Biochemist: The target is a DUF1488 domain-containing protein from Roseicella: MTELSTKPIAVRPRCDGRHLRFEMVDDGRRVACAISVMALEDLSGTRCYRPADQLKSFALAREQIEAIALNKINMKAQDASGLLTIWSNDVDDLLSNAG

The starting antibody Fv, numbered sequentially along each chain, is: VH: EVQLQESGPSLVKPSQTLSLTCSVTGDDVLFGSWSWIRKFPGNKLEYMGYIFGLGRTIYHPSLKSRISITRDTSKNQYYLQLNSVTTEDTATYYCARWSGVYWGQGTSVTVSS VL: DIVLTQSPATLSVTPGDSVSLSCRASQSVQSFLHWYQQKSHESPRLLIKYAKYRVSGIPSRFSGSGSGTDFTLSINSVETEDFGMYFCQQANFKPYTFGGGTKLEIK

This is the structural model for those sequences.
Amino acid sequence: MTELSTKPIAVRPRCDGRHLRFEMVDDGRRVACAISVMALEDLSGTRCYRPADQLKSFALAREQIEAIALNKINMKAQDASGLLTIWSNDVDDLLSNAG
Amino acid sequence: EVQLQESGPSLVKPSQTLSLTCSVTGDDVLFGSWSWIRKFPGNKLEYMGYIFGLGRTIYHPSLKSRISITRDTSKNQYYLQLNSVTTEDTATYYCARWSGVYWGQGTSVTVSS
Amino acid sequence: DIVLTQSPATLSVTPGDSVSLSCRASQSVQSFLHWYQQKSHESPRLLIKYAKYRVSGIPSRFSGSGSGTDFTLSINSVETEDFGMYFCQQANFKPYTFGGGTKLEIK
């Protein structure tokens, strides 16, 4: 039986300003995630130079970020350390797909 | 906690513009993604489009020439405008959170002379 | 547009029966498939998101499975409040599309 939670538990910018870290819960397990600042800007439609801007931009696009992360978890796209990273290519796929 | 409520006319004449408002309580419209979905007679559902981020929109291609979804964060509302309606636009219109978790009650709109 | 084909169109059951509802996509939607219940004169109610994740507050008798093109909603031991329409919806390709629905009715 799969335990269900897709909400980020924690959201924080990285010191280098190139990624924002967050966590997802999948079947009771924590999955460490990151989204690149470029991907975040593509999703939110706003520039994210400062950490506070990154947090705001995450909040603006939270539902789409969660959807991308969950799909990548289902595809087992974590790296060797277990980190799942959302890149601009992932956002482009979500925004440009047509049926 | 989060509640959505549609408002607007129930009768619109052909060639006019249908304008609907969704009022949101319990959450901030700025920090969400918000959809319009309609249900035609015969139980067919159509995802019309949504607004997210700082005002980005995604529209159904068949509607793109006549649809507009906008929002007013000071009123905590978002809106549907559908131009040049015909009788084929007769439907129940729903506002909904993009996630699908929260829906308004729906508002029935008839397009007729 | 992605066509979602739901079968059967109508499913007649007695409370206590277990049932499976099918949704098939005309091309892969990965895991971006949601299930809704809609009773007469009510708004849609999200049951399952992303193929398999039950929404908070939805009874455990509901479960979802599948990926790609073939998806199933299962209801273990149908209760009287479960009768109504069930729709699948894909969110992988724009425009997002819904299936034609399955009516779950009392036998």

Structural biologist: Every structure and binding outcome we discuss is a computed prediction, not a measurement.

Biochemist: What does the swap VH Y50M do?

Structural biologist: Computed binding goes down. VH Tyr50 only grazes target Gln64, and the methionine mutant cannot be placed reliably on the target, so the contacts don't explain the loss. The starting design stays.

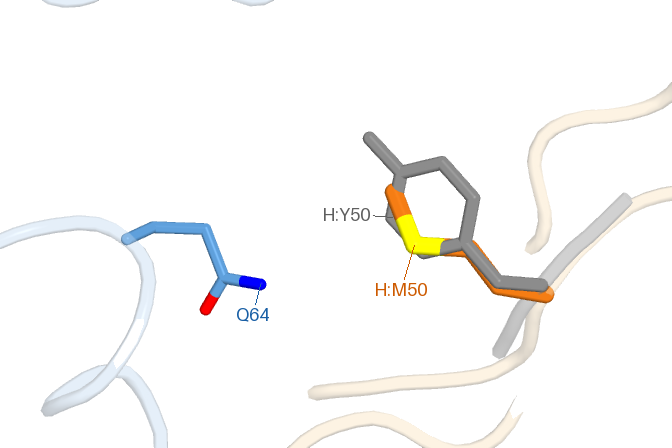
VH Y50M is overlaid on the earlier pose near target Gln64, with the old side chain gray, the new one orange and the target blue. These views use one predicted model apiece and draw its polar contacts as dashes; the text follows the consensus of the predictions, so the two can differ.

Biochemist: And VH S33D/Y50E?

Structural biologist: That mutant is predicted to bind far worse. VH Ser33 hydrogen-bonds to target Glu63 and Gln64, with VH Tyr50 close by, and after the swaps no dependable pose emerges. Two new acidic groups near Glu63 probably bring repulsion, though their effects can't be separated.

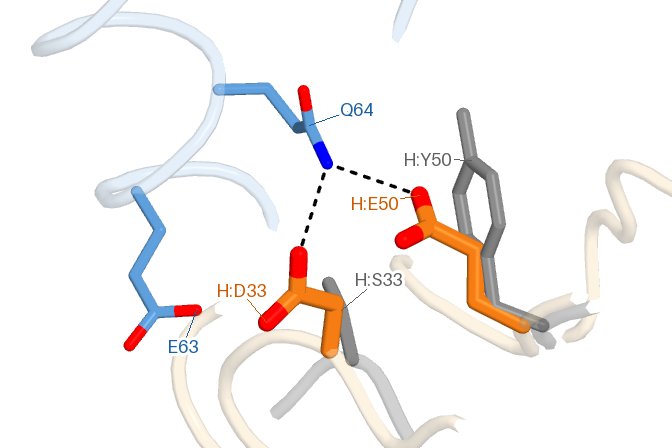
VH S33D/Y50E is shown with target Glu63 and Gln64.

Biochemist: How about VH R97K with VL F32G/F93Y?

Structural biologist: The modelled interaction gets weaker. VH Lys97 keeps the arginine's salt bridge to target Glu63. VL Phe32, however, rests against target Ala67 and Asn71, whereas glycine hardly reaches Asn71. VL residue 93 also shifts from the target's tail, Asn97 to Gly99, onto its Asp93. Removing the ring at VL 32 is a plausible cost, but it isn't isolated here.

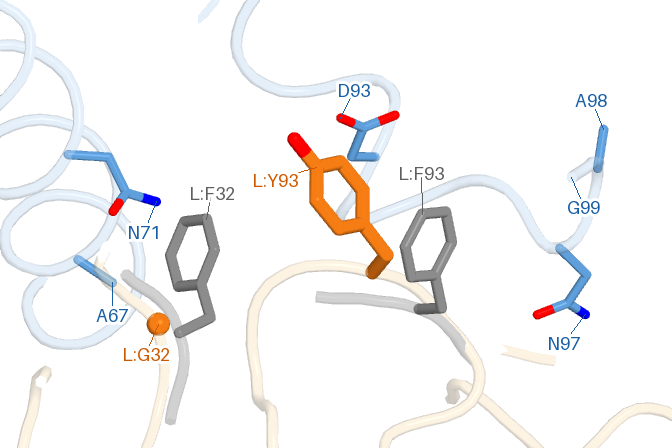
VL F32G/F93Y appears with target Ala67, Asn71, Asp93 and Asn97 to Gly99.

Biochemist: What happens with VL K94N?

Structural biologist: Computed binding goes up sharply. In CDR-L3, the lysine hydrogen-bonds to the backbone of target Leu94 and lies against Asn97. Asparagine instead pairs backbone to backbone with target Asn97, and both touches Ala98 and bonds to its backbone. A short polar side chain seems to let the loop settle along the target's tail. VL Lys52 also gains a hydrogen bond to target Asn74. This becomes the best design so far.

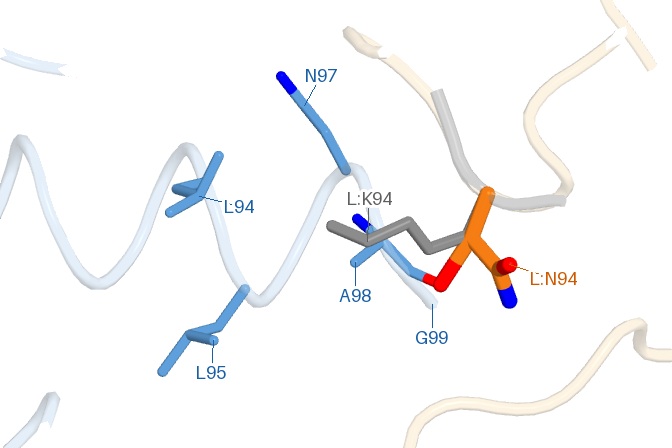
VL K94N is shown beside target Leu94, Leu95, Asn97 and Ala98.

Biochemist: On that background, what does VL Y53R do?

Structural biologist: Predicted binding is essentially unchanged. VL Tyr53, in CDR-L2, hydrogen-bonds to target Asp26 and Asn74 and leans on Leu70. Arginine retains the Leu70 and Asn74 contacts, forms a salt bridge with Asp26 and reaches target Leu4 and Thr6, but VL Lys52 loses its bond to Asn74. The gains and losses may cancel, and tyrosine stays.

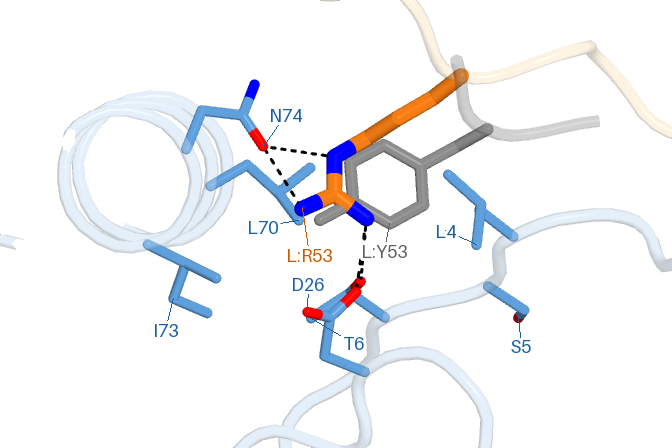
VL Y53R sits among target Leu4, Thr6, Asp26, Leu70 and Asn74.

Biochemist: And next door, VL K52L?

Structural biologist: It is predicted to bind worse. The lysine lies against target Asn74 and hydrogen-bonds to it, while leucine makes only glancing contact. Leucine is shorter and its side chain has no donor, which suggests that this spot rewards reach and a polar tip.

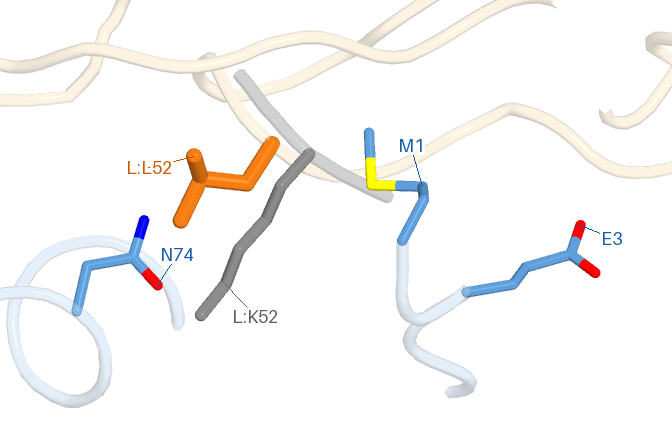
VL K52L is shown with target Met1, Glu3 and Asn74.

Biochemist: What about VH S33M/W98Y with VL Y50S?

Structural biologist: Predicted binding is much weaker. VH Met33 keeps the backbone bond to target Glu63, but trades serine's side-chain hydrogen bonds for packing against Ala61, Glu63 and Gln64. VH Tyr98 covers target Glu63 and Gln64 yet misses Ala67, which tryptophan reaches. VL Ser50 only skims target Ala67 and Leu70, where tyrosine sits snugly. Uncovering this helix may add to the cost of the lost polar contacts.

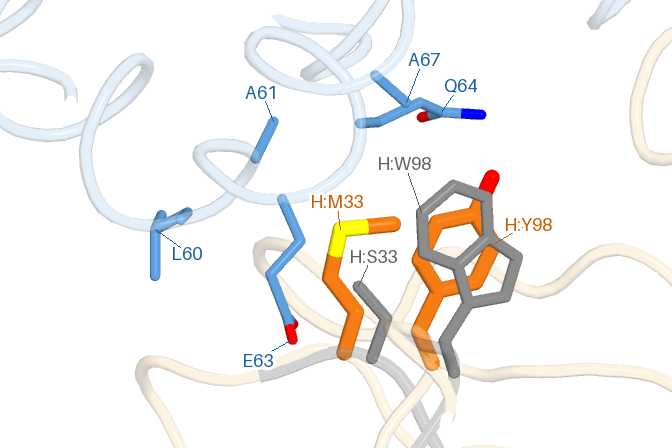
VH S33M/W98Y appears with target Ala61, Glu63, Gln64 and Ala67.

Biochemist: How does VH S99A with VL K52G/F93L fare?

Structural biologist: Computed binding goes down steeply. Beforehand, VH Ser99 brushes target Glu63, VL Lys52 bonds to target Asn74, and VL Phe93 rests on target Asn97. The mutant has no trustworthy pose to compare. Since replacing VL Lys52 alone is unfavorable, its removal may contribute here.

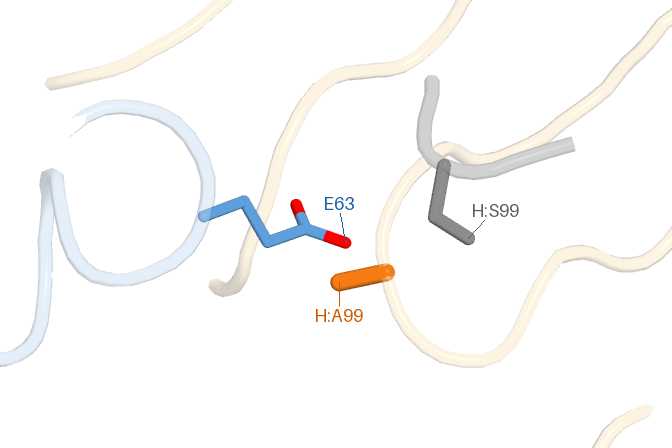
VH S99A is overlaid on the earlier pose beside target Glu63.

Biochemist: And VH S33N/G53D/R97N?

Structural biologist: The modelled interaction gets far weaker. VH Asn33 bonds to target Gln64 but no longer to Glu63, and neutral VH Asn97 cannot replace arginine's salt bridge to that glutamate. VH Gly53 scarcely meets target Leu60, and aspartate there adds a charge with only faint contacts. Leaving Glu63 without these partners is one likely cost, and CDR-H1 also loses some packing on target Ala59 and Leu60.

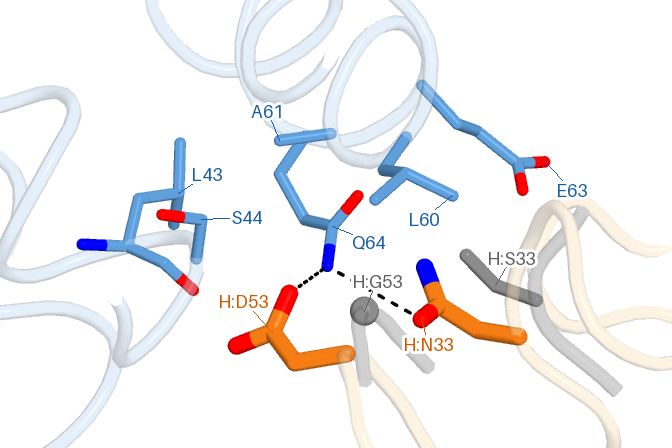
VH S33N/G53D is shown with target Leu43, Ser44, Leu60, Glu63 and Gln64.

Biochemist: What comes of VH G32S/F52L/R97E?

Structural biologist: This mutant is predicted to bind worse. VH Glu97 puts a negative charge beside target Glu63 in place of the salt bridge. VH Leu52 keeps phenylalanine's contact with target Gln64 but loses Leu95, while VH residue 32 remains marginal. Both repulsion and reduced hydrophobic contact could matter.

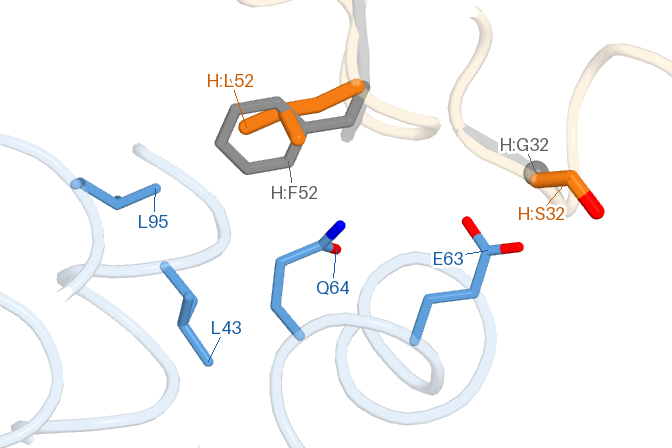
VH G32S/F52L appears with target Leu43, Glu63, Gln64 and Leu95.

Biochemist: What about VH S33T/Y50H/F52Y?

Structural biologist: Computed binding goes down a long way. VH Thr33 keeps the backbone bond to target Glu63 and the bond to Gln64, but lacks serine's side-chain bond to Glu63. VH Tyr52 loses target Leu95, and VH residue 50 has no stable contact before or after. An extra methyl or hydroxyl may fit poorly here, though these modest contact changes don't fully explain so large a drop.

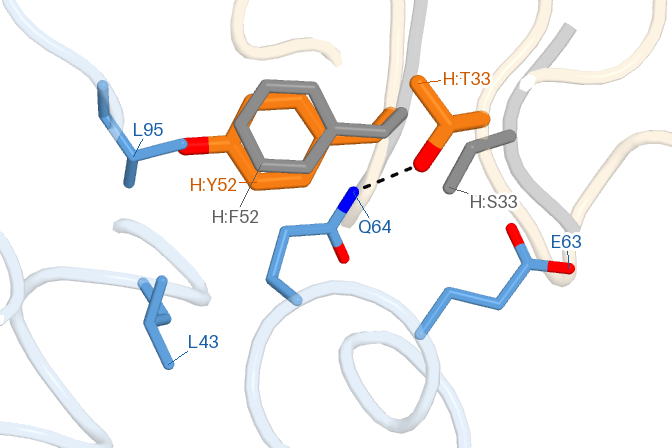
VH S33T/F52Y is shown with target Leu43, Glu63, Gln64 and Leu95.

Biochemist: What does VL N94R do?

Structural biologist: Predicted binding is far weaker. Asparagine's bonds to target Asn97 and Ala98 give way to bonds with the backbone of target Leu94, Leu95 and Ser96. Arginine makes plenty of contact but, like the original lysine, it is long, positive and drawn toward Leu94. I infer that how the tail fits against this loop matters more than the sheer amount of contact.

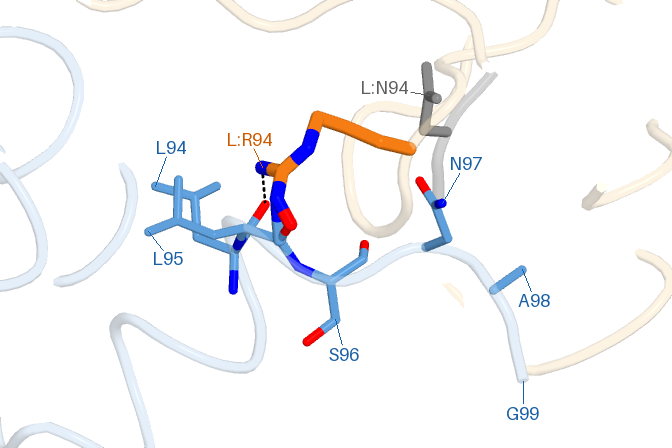
VL N94R lies beside target residues Leu94 through Gly99.

Biochemist: And VH R97M/S99K with VL N94Q?

Structural biologist: It is predicted to bind much worse. No convincing pose emerges, so the new contacts are unknown. Methionine cannot preserve VH Arg97's salt bridge to target Glu63, lysine adds bulk where VH Ser99 just reaches that residue, and glutamine lengthens the VL side chain that bonds to target Ala98. Any of these could contribute.

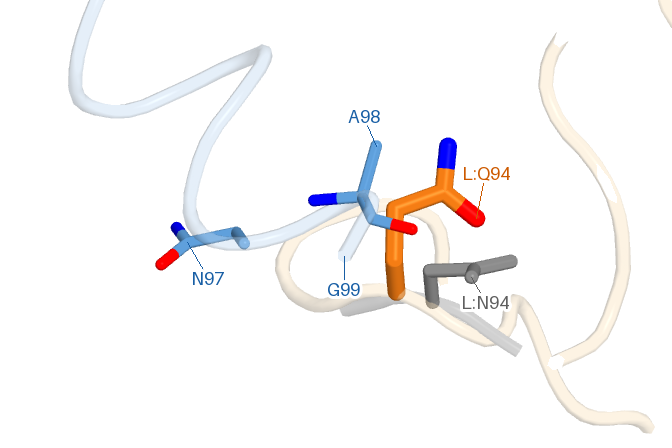
VL N94Q is overlaid on the earlier pose with target Asn97, Ala98 and Gly99.

Biochemist: How about VH F31Y with VL F32Y?

Structural biologist: The modelled interaction gets stronger. VH Tyr31 sits on target Ala59 and Leu60 just as phenylalanine does. VL Tyr32 keeps target Ala67 and Asn71 and also reaches Leu94, while VL Ser31 gains a hydrogen bond to Asn71. Tyrosine seems to preserve the ring packing while extending its reach, though neither swap is isolated. Both carry into the best design so far.

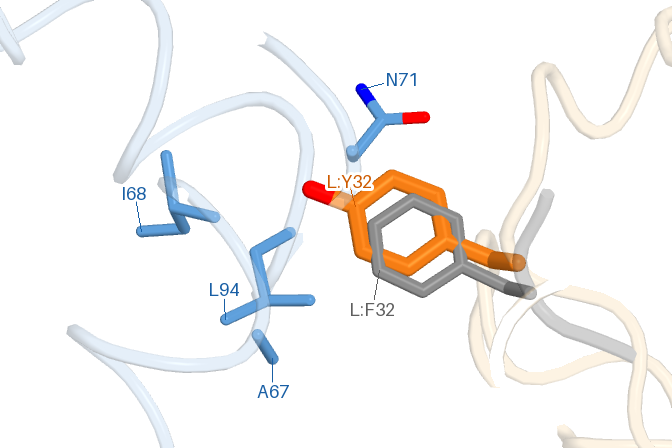
VL F32Y is shown with target Ala67, Ile68, Asn71 and Leu94.

Biochemist: From there, what does VH Y50H/R97S do?

Structural biologist: Computed binding goes down. VH Tyr50's light touch on target Leu95 and VH Arg97's salt bridge to target Glu63 both disappear, and neither replacement holds a steady contact. VH Lys64 gains a bond to the backbone of target Ala98, apparently without compensating. The lost charge pair is a reasonable suspect, but VH 50 is also sensitive on its own.

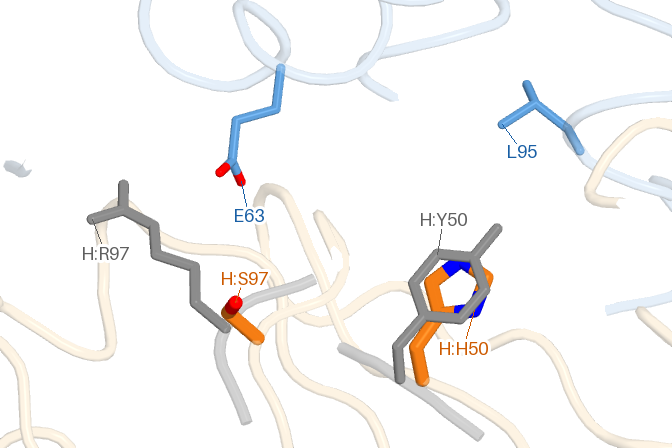
VH Y50H/R97S appears with target Glu63 and Leu95.

Biochemist: And VH F52W?

Structural biologist: Predicted binding is weaker. In CDR-H2, phenylalanine touches target Gln64 and Leu95. Tryptophan keeps Gln64 and picks up target Leu43 and Ala61, but lets go of Leu95. The leucine and tyrosine mutants lose that same contact, so phenylalanine may have the shape that best holds Leu95.

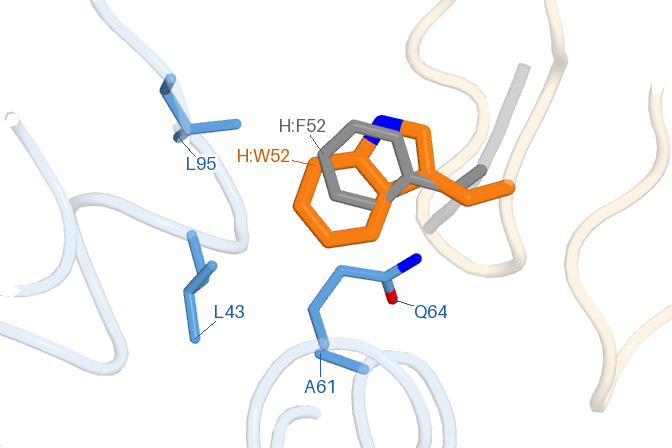
VH F52W is shown among target Leu43, Ala61, Gln64 and Leu95.

Biochemist: What happens with VH L30Y/Y31W and VL F93P?

Structural biologist: The mutant is predicted to bind better. VH Tyr30 keeps leucine's contact with target Leu60 and adds packing and a hydrogen bond to Lys56. VH Trp31 also reaches Lys56 while still covering target Ala59 and Leu60. VL Pro93 touches target Asn97 and Ala98, as phenylalanine does. Elsewhere, VL Gln30 gains a bond to target Asp93, while VH Ser33 loses its bonds to target Glu63. Broader aromatic cover of the helix may explain the gain, although proline could help by stiffening its loop. All three swaps join the best design so far.

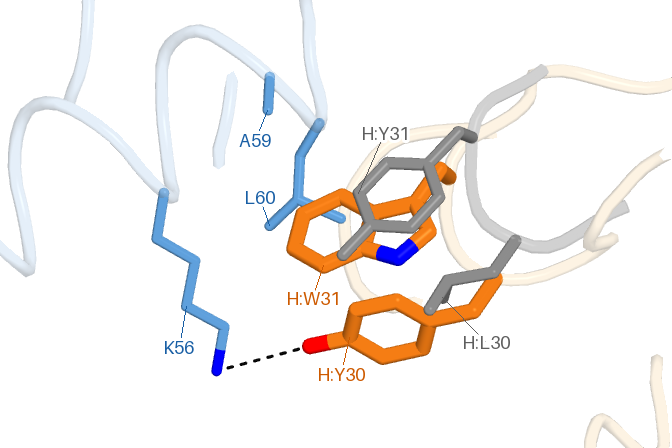
VH L30Y/Y31W is shown with target Lys56, Ala59 and Leu60.

Biochemist: What does VL Y32N do?

Structural biologist: The modelled interaction gets weaker. Tyrosine spans target Ala67, Asn71 and Leu94, whereas asparagine reaches only Asn71. VL Gln30 also loses its packing on Asn71 and its bond to target Asp93. VH Ser33 regains its bonds to target Glu63, but that seems not to make up for a ring bridging two helical stretches.

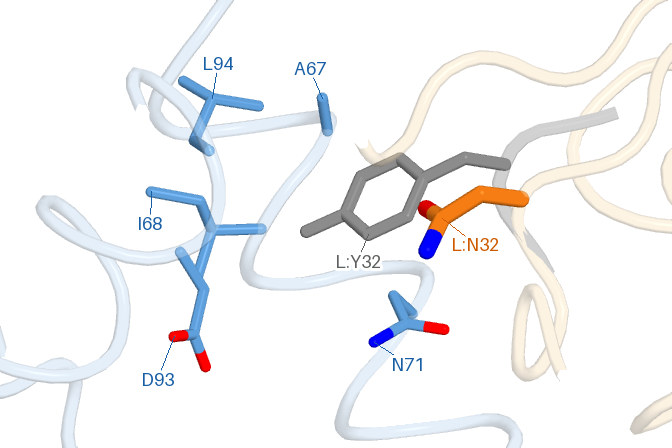
VL Y32N appears with target Ala67, Asn71, Asp93 and Leu94.

Biochemist: Which design comes out best overall?

Structural biologist: The one carrying VH L30Y/F31W and VL F32Y/F93P/K94N relative to the start. Its predicted binding is far stronger than the starting design's, and its interface is modelled with confidence. Its sequence is: VH: EVQLQESGPSLVKPSQTLSLTCSVTGDDVYWGSWSWIRKFPGNKLEYMGYIFGLGRTIYHPSLKSRISITRDTSKNQYYLQLNSVTTEDTATYYCARWSGVYWGQGTSVTVSS VL: DIVLTQSPATLSVTPGDSVSLSCRASQSVQSYLHWYQQKSHESPRLLIKYAKYRVSGIPSRFSGSGSGTDFTLSINSVETEDFGMYFCQQANPNPYTFGGGTKLEIK

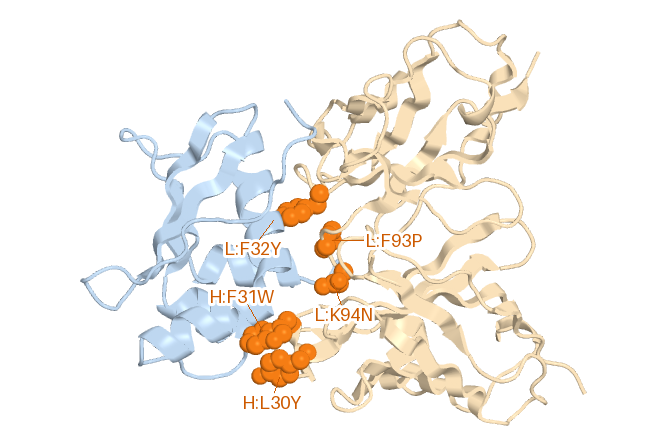
The whole final complex shows the target in pale blue, the binder in pale orange and the side chains that differ from the start as orange spheres.

Biochemist: So what does this target want from a binder?

Structural biologist: The predictions favor aromatic cover along its helices: VH Tyr30 and Trp31 over target Lys56 to Leu60, VH Trp98 and VL Tyr50 around target Ala67, VL Tyr32 between target Asn71 and Leu94, and VH Phe52 on target Leu95. They also favor well-placed polar groups: a short amide at VL 94 for the backbone of the target's tail, VL Lys52 for target Asn74, VH Arg97 for target Glu63 and a small VH Ser33 for target Gln64. Of these, single swaps support VH 52 and VL 32, 52 and 94, while the rest depend on combined swaps and contacts. VL 53 accepts tyrosine or arginine.

The predictions argue against long positive side chains at VL 94, acidic ones near target Glu63, small ones at VL 32, a bulkier ring at VH 52, and replacing VH Tyr50, however little it touches the target.